# Shaping a minibinder against a Mesotoga AB hydrolase-1 protein

The target is an AB hydrolase-1 domain-containing protein from unclassified Mesotoga, possibly shown only in part: MKNSVLAVIALLSTSLFAQDVPELYSAPVKKVQVGEIEMAYKVFGKGSPLLMIAGYGSPLESWDPYVVSALSKEFTVIVFDNRGIGRSTTSNATPSIELFAKGAADLVRTIGFEKVSVMG

The starting design is a 68-residue minibinder: MARSRKLVKVPYPDGSSEEIEVVEFSQRDLPGIPIPELISSVFTVPVERAESAVKVILERQLEALLRQ

Predicted structure:
Amino acid sequence: MKNSVLAVIALLSTSLFAQDVPELYSAPVKKVQVGEIEMAYKVFGKGSPLLMIAGYGSPLESWDPYVVSALSKEFTVIVFDNRGIGRSTTSNATPSIELFAKGAADLVRTIGFEKVSVMG
Amino acid sequence: MARSRKLVKVPYPDGSSEEIEVVEFSQRDLPGIPIPELISSVFTVPVERAESAVKVILERQLEALLRQ
């Protein structure tokens, strides 16, 4: 009985070392100038680029980290803070869907991708 | 309407898992996609069309939010 419990604890500890920090949290924050704002983003994974559009007011950390990790095995994932959210700055421009869409598209172009898959 | 489908398995630390169906659509099909399917829908575009694709996604997210 006790040996079985010790083996389970050791296996769980080993698993924690192998799966310690999801990439959504451990990947470095990058910043780039997009128009008049500085946009914060993370890029990680392997495959064609996938731009993930979070819900309104949501920072890039709002995604389910296990979903993002699974996607990053199929795609190079791009998550970002839109203007005025998280680590991104804002401007005096009036918020609009057009402004948020332009910012996201300009981010992808500035990173240097010529083709992108988009989801939200 | 869907051009391709991919099942992505999402393992969780408790040993459970979830499957996400990633469904690729062309940008022309985007207006006809039901809102519940938009969450896992993927649209591959040249960067020159990324703004219009993101705009439609944001519009559909707003529609879904307003229904709550």

The binder's first strand lies against the target helix bearing Y66, V67, A70, L71 and E74. Its third strand pairs with the target backbone at V116 and V118, and its second helix covers a largely nonpolar surface around target I53, Y56, I97, F100 and A101. All structures and outcomes here are computed, and none comes from an assay.

Each mutant is built on the best design so far and compared with it. Replacements always name binder residues, and they carry forward only where stated.

## The second helix and its surroundings

Problem: In the second helix, L58 rests against target I53, Y56, I97, F100 and A101, while E59 touches target I97. What does L58I+E59H do?

Solution: The mutant is a poorer predicted binder. H59 still meets target I97, but I58 reaches only I97 and F100, and binder K55 loses its salt bridge to target E98. Isoleucine branches closer to the backbone and probably fills this space less well, though H59 may contribute.

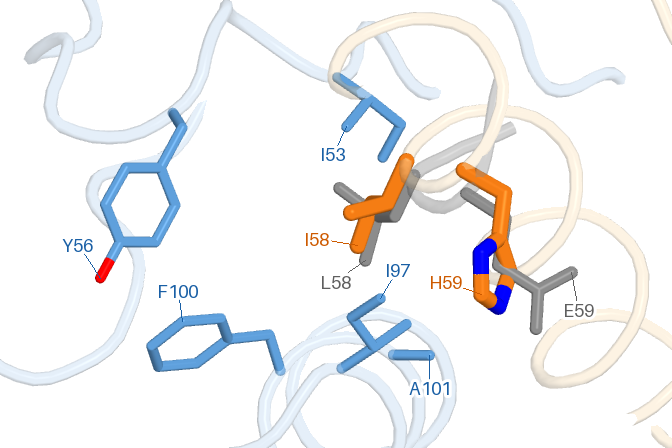
L58I+E59H, with old side chains in gray, new ones in orange, and target I53, Y56, I97, F100 and A101 in blue. Each close-up shows one of several predicted models, with close polar atoms joined by dashes; the text counts only contacts that most of the models share.

Problem: Loop residue L38 grazes target G120, and helix residue Q61 hydrogen-bonds to the target backbone at I53 and G120. How does L38Q+Q61P fare?

Solution: It is computed to be highly unfavorable, and no reliable complex emerges. Proline cannot reproduce glutamine's hydrogen bonds and tends to break helices, making it the likelier cause.

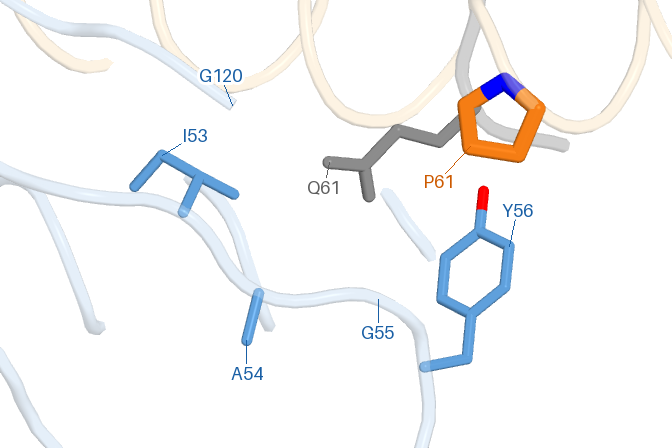
Q61P beside target I53, Y56 and G120.

Problem: K55 forms a salt bridge with target E98, one helical turn from the nonpolar contacts of binder L58. What follows from K55I+L58H?

Solution: The result is a poorer predicted binder. I55 touches target I97, E98 and A101 but cannot pair charges, and H58 lets go of target I53 and F100. Either loss could explain the decline.

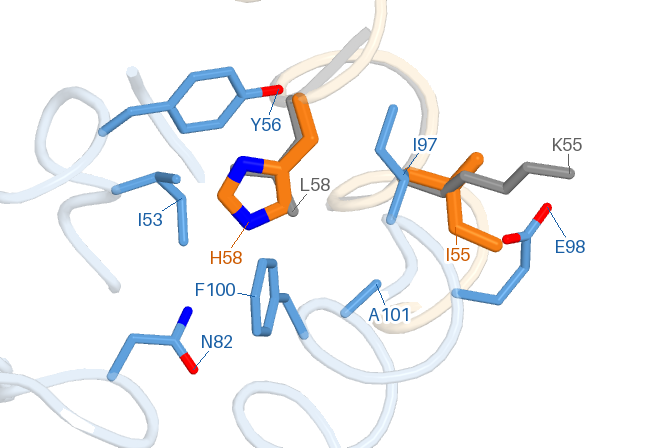
K55I+L58H among target I53, Y56, I97, E98, F100 and A101.

## The loops and the rim of the site

Problem: First-strand P11 brushes target Y66, loop residue P36 has no lasting contact, and helix residue E48 just reaches target R109. What is the effect of P11L+P36E+E48D?

Solution: This is a far better predicted binder, and all three replacements carry forward. The new side chains remain peripheral. Binder I39 gains contact with target W63, while binder Y12 loses its hydrogen bond to target D64. These contacts do not explain so large a gain.

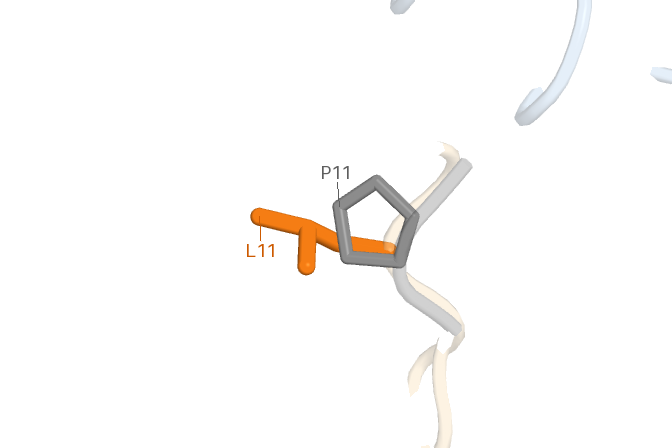
P11L, with no target residue near enough to draw.

Problem: In the binder's loop, I35 makes no consistent contact and I39 leans on target W63 and G120. How does I35L+I39R compare?

Solution: The pair is computed to be strongly unfavorable. Both new residues sit by target E74, R39 forming a salt bridge, and the first strand loses contacts with target Y66, A70 and L71. The rearrangement seems to cost more than the charge pair returns.

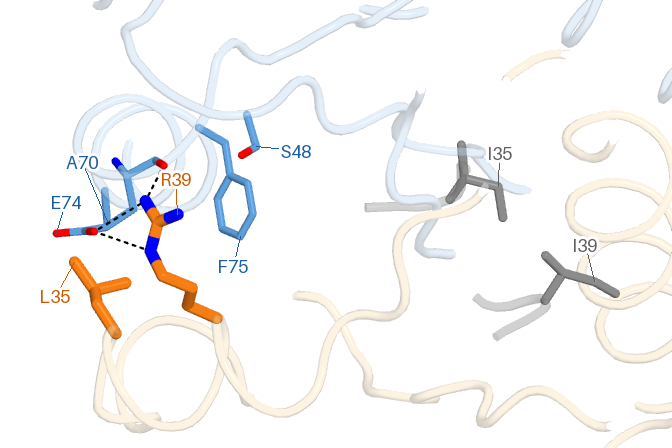
I35L+I39R near target A70, E74 and F75, with the old binder overlaid on the new pose.

Problem: With I39 against target W63 and G120, and third-strand V42 against target M119, what does I39R+V42T bring?

Solution: It gives a better predicted binder, and both replacements are kept. R39 and T42 retain those partners, binder V22 gains target M119, and binder I57 trades M119 for G120. Arginine's long stem can apparently pack here, so the previous decline may reflect I35L or the absence of T42.

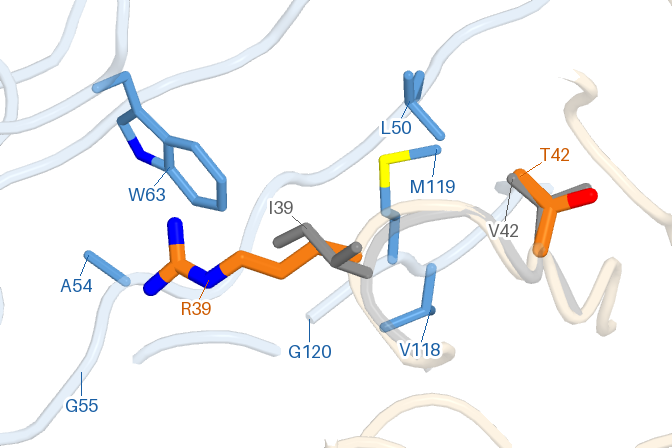
I39R+V42T beside target W63, M119 and G120.

Problem: Loop residue L38 shares a backbone hydrogen bond with target G120. In the second helix, V47 nestles against target V108, R109 and E114, and L62 touches target Y56. What about L38K+V47D+L62F?

Solution: The mutant is a far poorer predicted binder, with no dependable placement on the target. Aspartate between nonpolar target V108 and acidic E114 is a plausible cause, but its effect is not isolated.

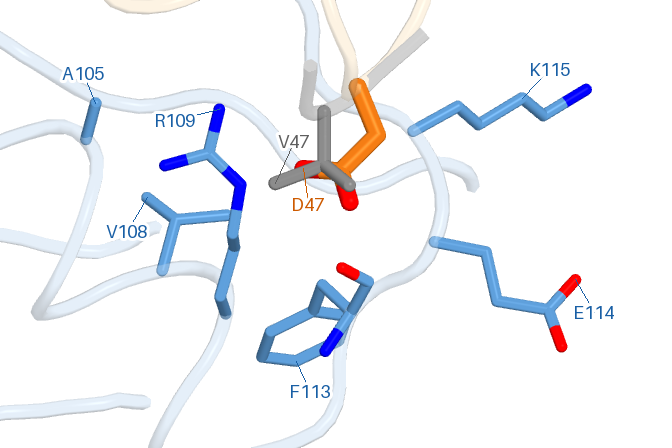
V47D near target V108, R109 and E114.

Problem: R39 now contacts target W63 and G120, while L65, late in the second helix, skims target Y56. Where does R39M+L65E lead?

Solution: It is computed to be very unfavorable. M39 lies by target F75 instead, and E65 has no stable partner. Displacement of the loop may be responsible, and either replacement could prompt it.

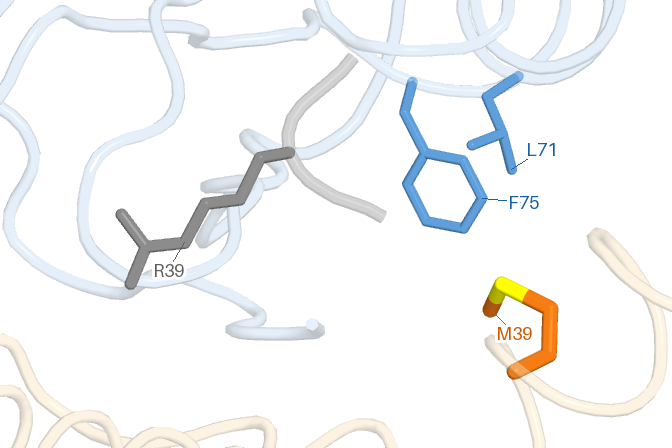
R39M near target L71 and F75, with the old binder superimposed on the new pose.

## The strands and the middle of the second helix

Problem: Third-strand F43 pairs its backbone with target V118, and helix residue E51 lies against target A101 and K102. What happens with F43V+E51Y?

Solution: A far poorer predicted binder results, and its position on the target is uncertain. Tyrosine may crowd the closely facing helices, or the strand may miss its aromatic ring.

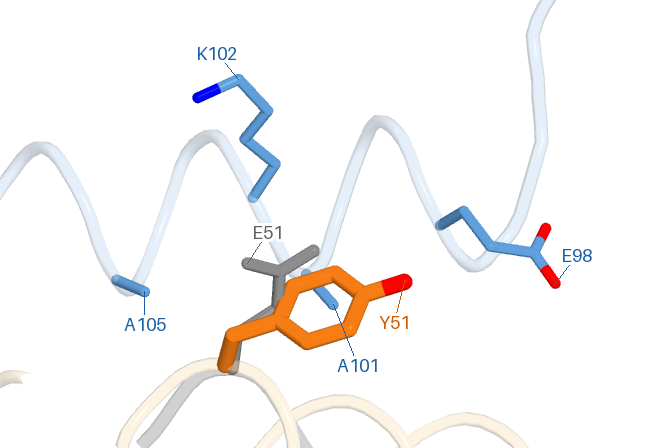
E51Y facing target E98, A101, K102 and A105.

Problem: Second-strand V22 touches target M119, and E51 spans target A101 and K102. How does V22E+E51D turn out?

Solution: These replacements are computed to be highly unfavorable. E22 leaves the target, D51 keeps only A101, and the first strand loses contacts with target A70 and E74. A charge probably suits the methionine surface badly, and aspartate seems too short to reach target K102.

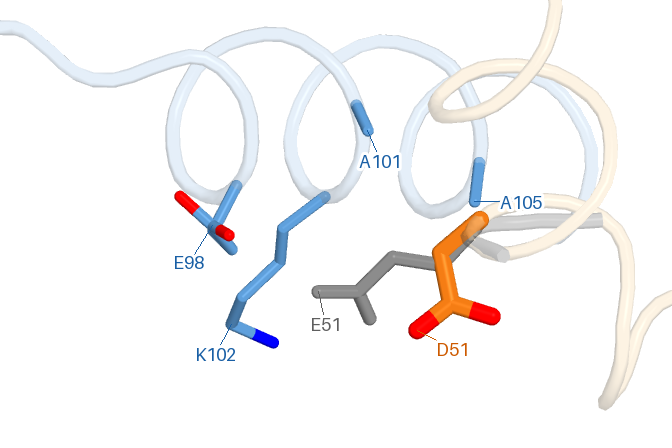
E51D beside target A101 and K102.

Problem: First-strand V10 fits among target Y66, V67 and A70, while K55 touches target I97 and pairs with E98. What does V10W+K55V yield?

Solution: It yields a far poorer predicted binder without a trustworthy bound structure. Tryptophan may be too large for valine's niche, and V55 cannot form the salt bridge.

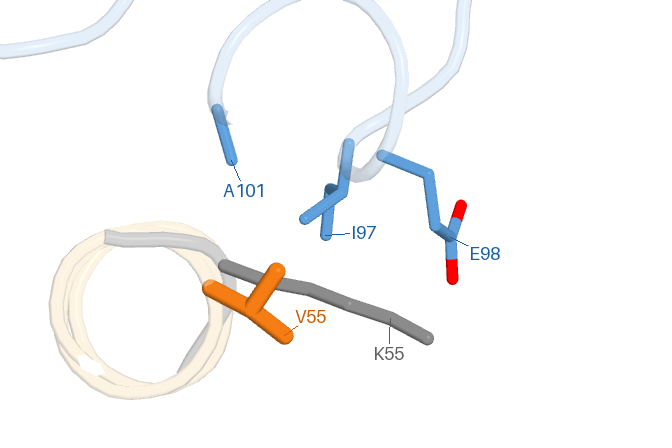
K55V near target I97, E98 and A101.

Problem: Loop residue P13 rests on target Y66, and third-strand V45 pairs with the backbone of target V116. How does the design respond to P13L+V45Q?

Solution: The change is computed to be strongly unfavorable. Q45 keeps the backbone bond, but the binder shifts, L13 leaves target Y66, and first-strand contacts with target A70 and E74 are lost. Proline may shape the loop, and glutamine may fit poorly in nonpolar surroundings.

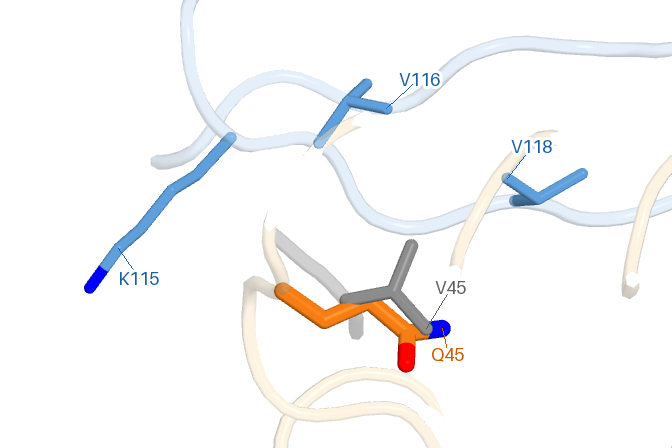
V45Q alongside target K115, V116 and V118.

Problem: Second-strand I20 contacts target V67, and F43 bonds to the backbone of target V118. What comes of I20L+F43L?

Solution: This mutant is a poorer predicted binder. L43 preserves the bond, while L20 only grazes target V67 and L71. Both positions remain nonpolar, which suggests that shape matters too.

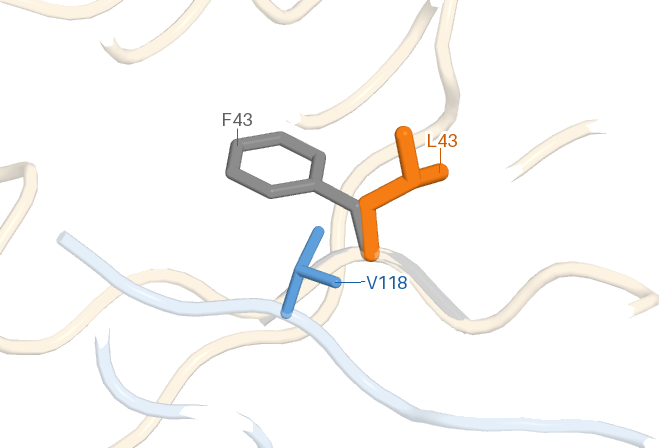
F43L next to target V118.

Problem: P13 meets target Y66, and E51 meets target A101 and K102. What does the combination P13L+E51D do?

Solution: It is a far poorer predicted binder, and no binding arrangement is convincing. Both replacements also fare badly with other partners, hinting that the rigid proline and the longer acid are useful, although neither is tested alone.

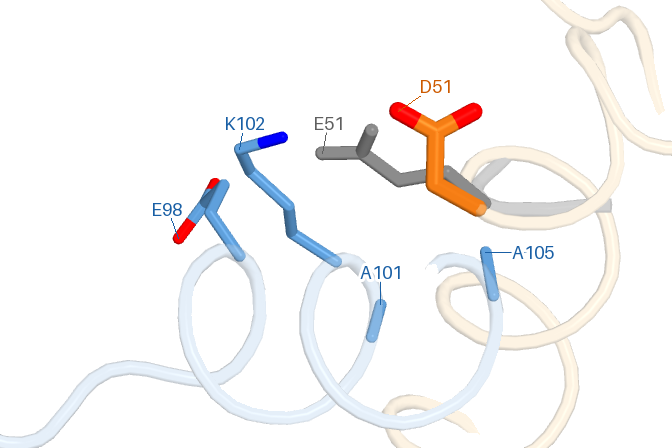
E51D opposite target E98, A101, K102 and A105.

Problem: On the third strand, F43 pairs with target V118 and P46 lightly touches target E114 and K115. How does F43Y+P46D fare?

Solution: The pair is computed to be very unfavorable. Y43 keeps the backbone bond and D46 gains a salt bridge to target K115, but binder V22, R39 and T44 lose their packing against target M119, W63 and K115, respectively. The added hydroxyl or the missing proline may disturb how the sheet sits.

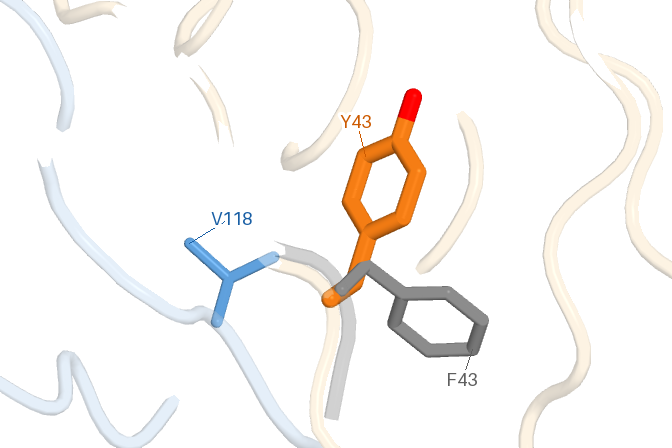
F43Y beside target V118.

## The flanks and the sheet

Problem: First-strand K6 touches target F75 and forms a salt bridge with E74, while helix residue L62 meets target Y56. What is the outcome of K6W+L62Y?

Solution: The mutant is a far poorer predicted binder. W6 retains only target F75, Y62 stays on target Y56, and binder R39 loses target W63. The bulky tryptophan, which gives up target E74, seems the likelier cause.

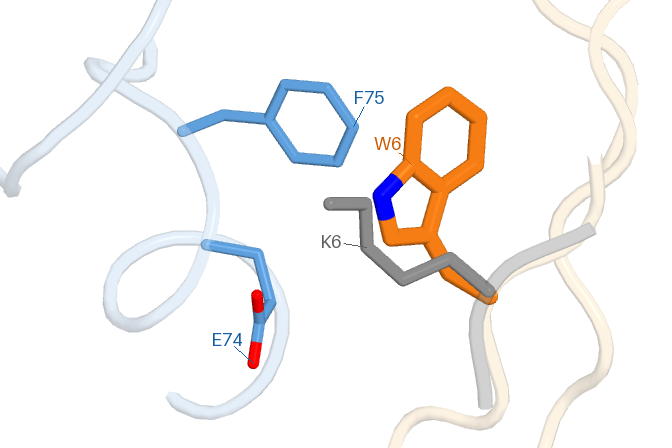
K6W near target E74 and F75.

Problem: In the loop, R39 lies along target W63 and G120, and S40 brushes target M119. What does R39A+S40D change?

Solution: It is computed to be highly unfavorable. A39 only skims target M119 and G120, D40 remains marginal, and binder I57 loses target G120. Alanine is probably too short to cover target W63, and the new negative charge may add to the cost.

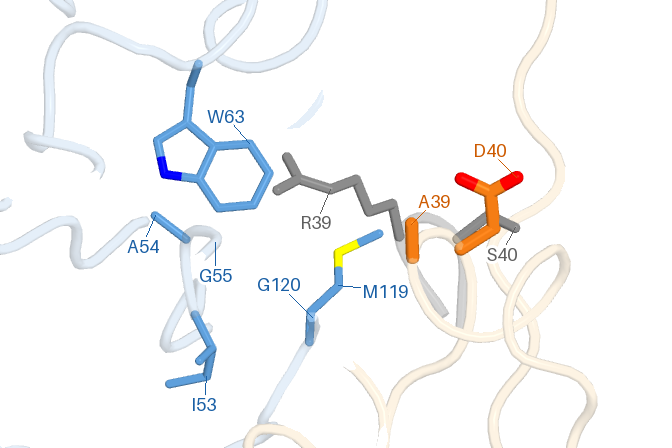
R39A+S40D near target W63, M119 and G120.

Problem: First-strand V8 sits on target A70 and L71, and L62 on target Y56. How does V8I+L62Y compare?

Solution: This is a better predicted binder, and both replacements are retained. I8 adds contact with target E74 and Y62 with target I97, although binder E59 comes near the like-charged target E98. Broader packing plausibly helps, with the credit unresolved. That Y62 is accommodated here also points to K6W in the earlier decline.

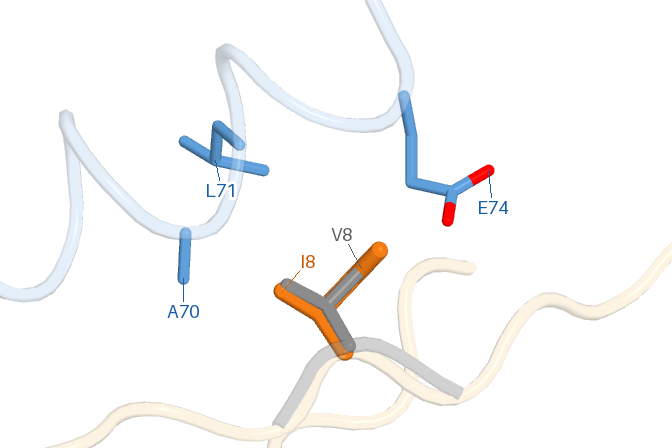
V8I against target A70, L71 and E74.

Problem: V10 contacts target Y66, V67 and A70, and V45 pairs with the backbone of target V116. What results from V10A+V45L?

Solution: The replacements are computed to be strongly unfavorable, leaving no well-defined complex. Alanine may leave a gap against the target helix, while leucine may fit the paired strand less well than valine.

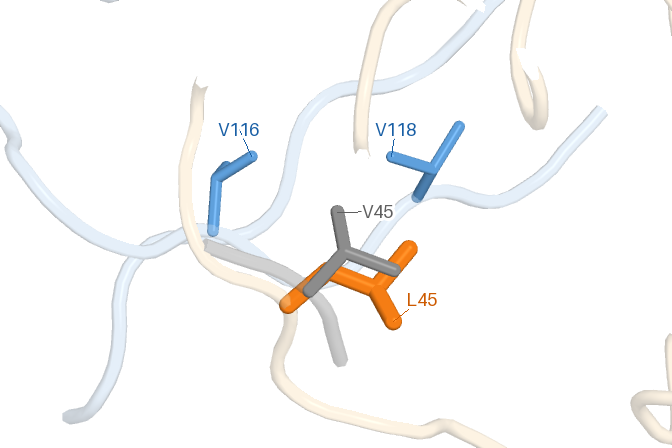
V45L beside target V116 and V118.

## The whole interface

The best design overall carries V8I+P11L+P36E+I39R+V42T+E48D+L62Y and is a far better predicted binder than the start, with a confidently modelled interface.

Its sequence is: MARSRKLIKVLYPDGSSEEIEVVEFSQRDLPGIPIEELRSSTFTVPVDRAESAVKVILERQYEALLRQ

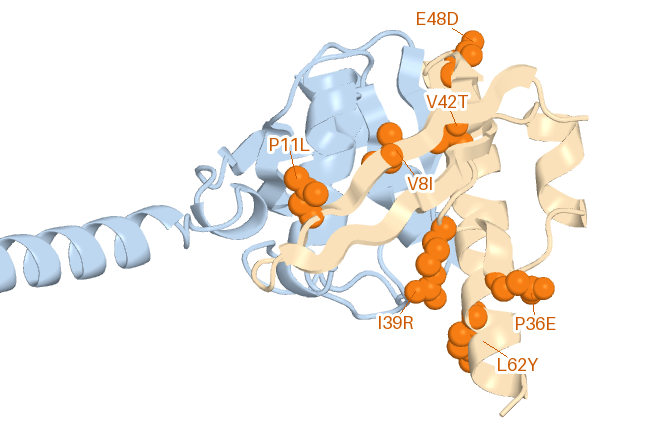
The final complex, with the target in pale blue, the binder in pale orange and side chains that differ from the start as orange spheres.

Because every mutant combines replacements, preferences at single positions are inferences. Against the target helix from Y66 to E74, the predictions favor branched nonpolar side chains at binder I8, V10 and I20, flanked by K6 and P13. Along target V116 to M119, they favor backbone pairing through binder F43 and V45, with small, uncharged V22 and T42 against the methionine. Binder position 39 appears to need enough length to reach toward target W63 and G120, which arginine supplies in the company of T42.

In the binder's second helix, the predictions favor nonpolar V47 and L58, glutamate's reach at 51, a positive K55 opposite target E98, and Q61 for hydrogen bonds to the target backbone. Position 62 has room for tyrosine. Binder V54 and I57 also cover target I53, but are never varied.

The predictions argue against proline within this helix, acidic residues at nonpolar contacts, tryptophan at binder positions 6 and 10, and new salt bridges that come at the expense of packing. They favor keeping the central contacts intact while adjusting the edges.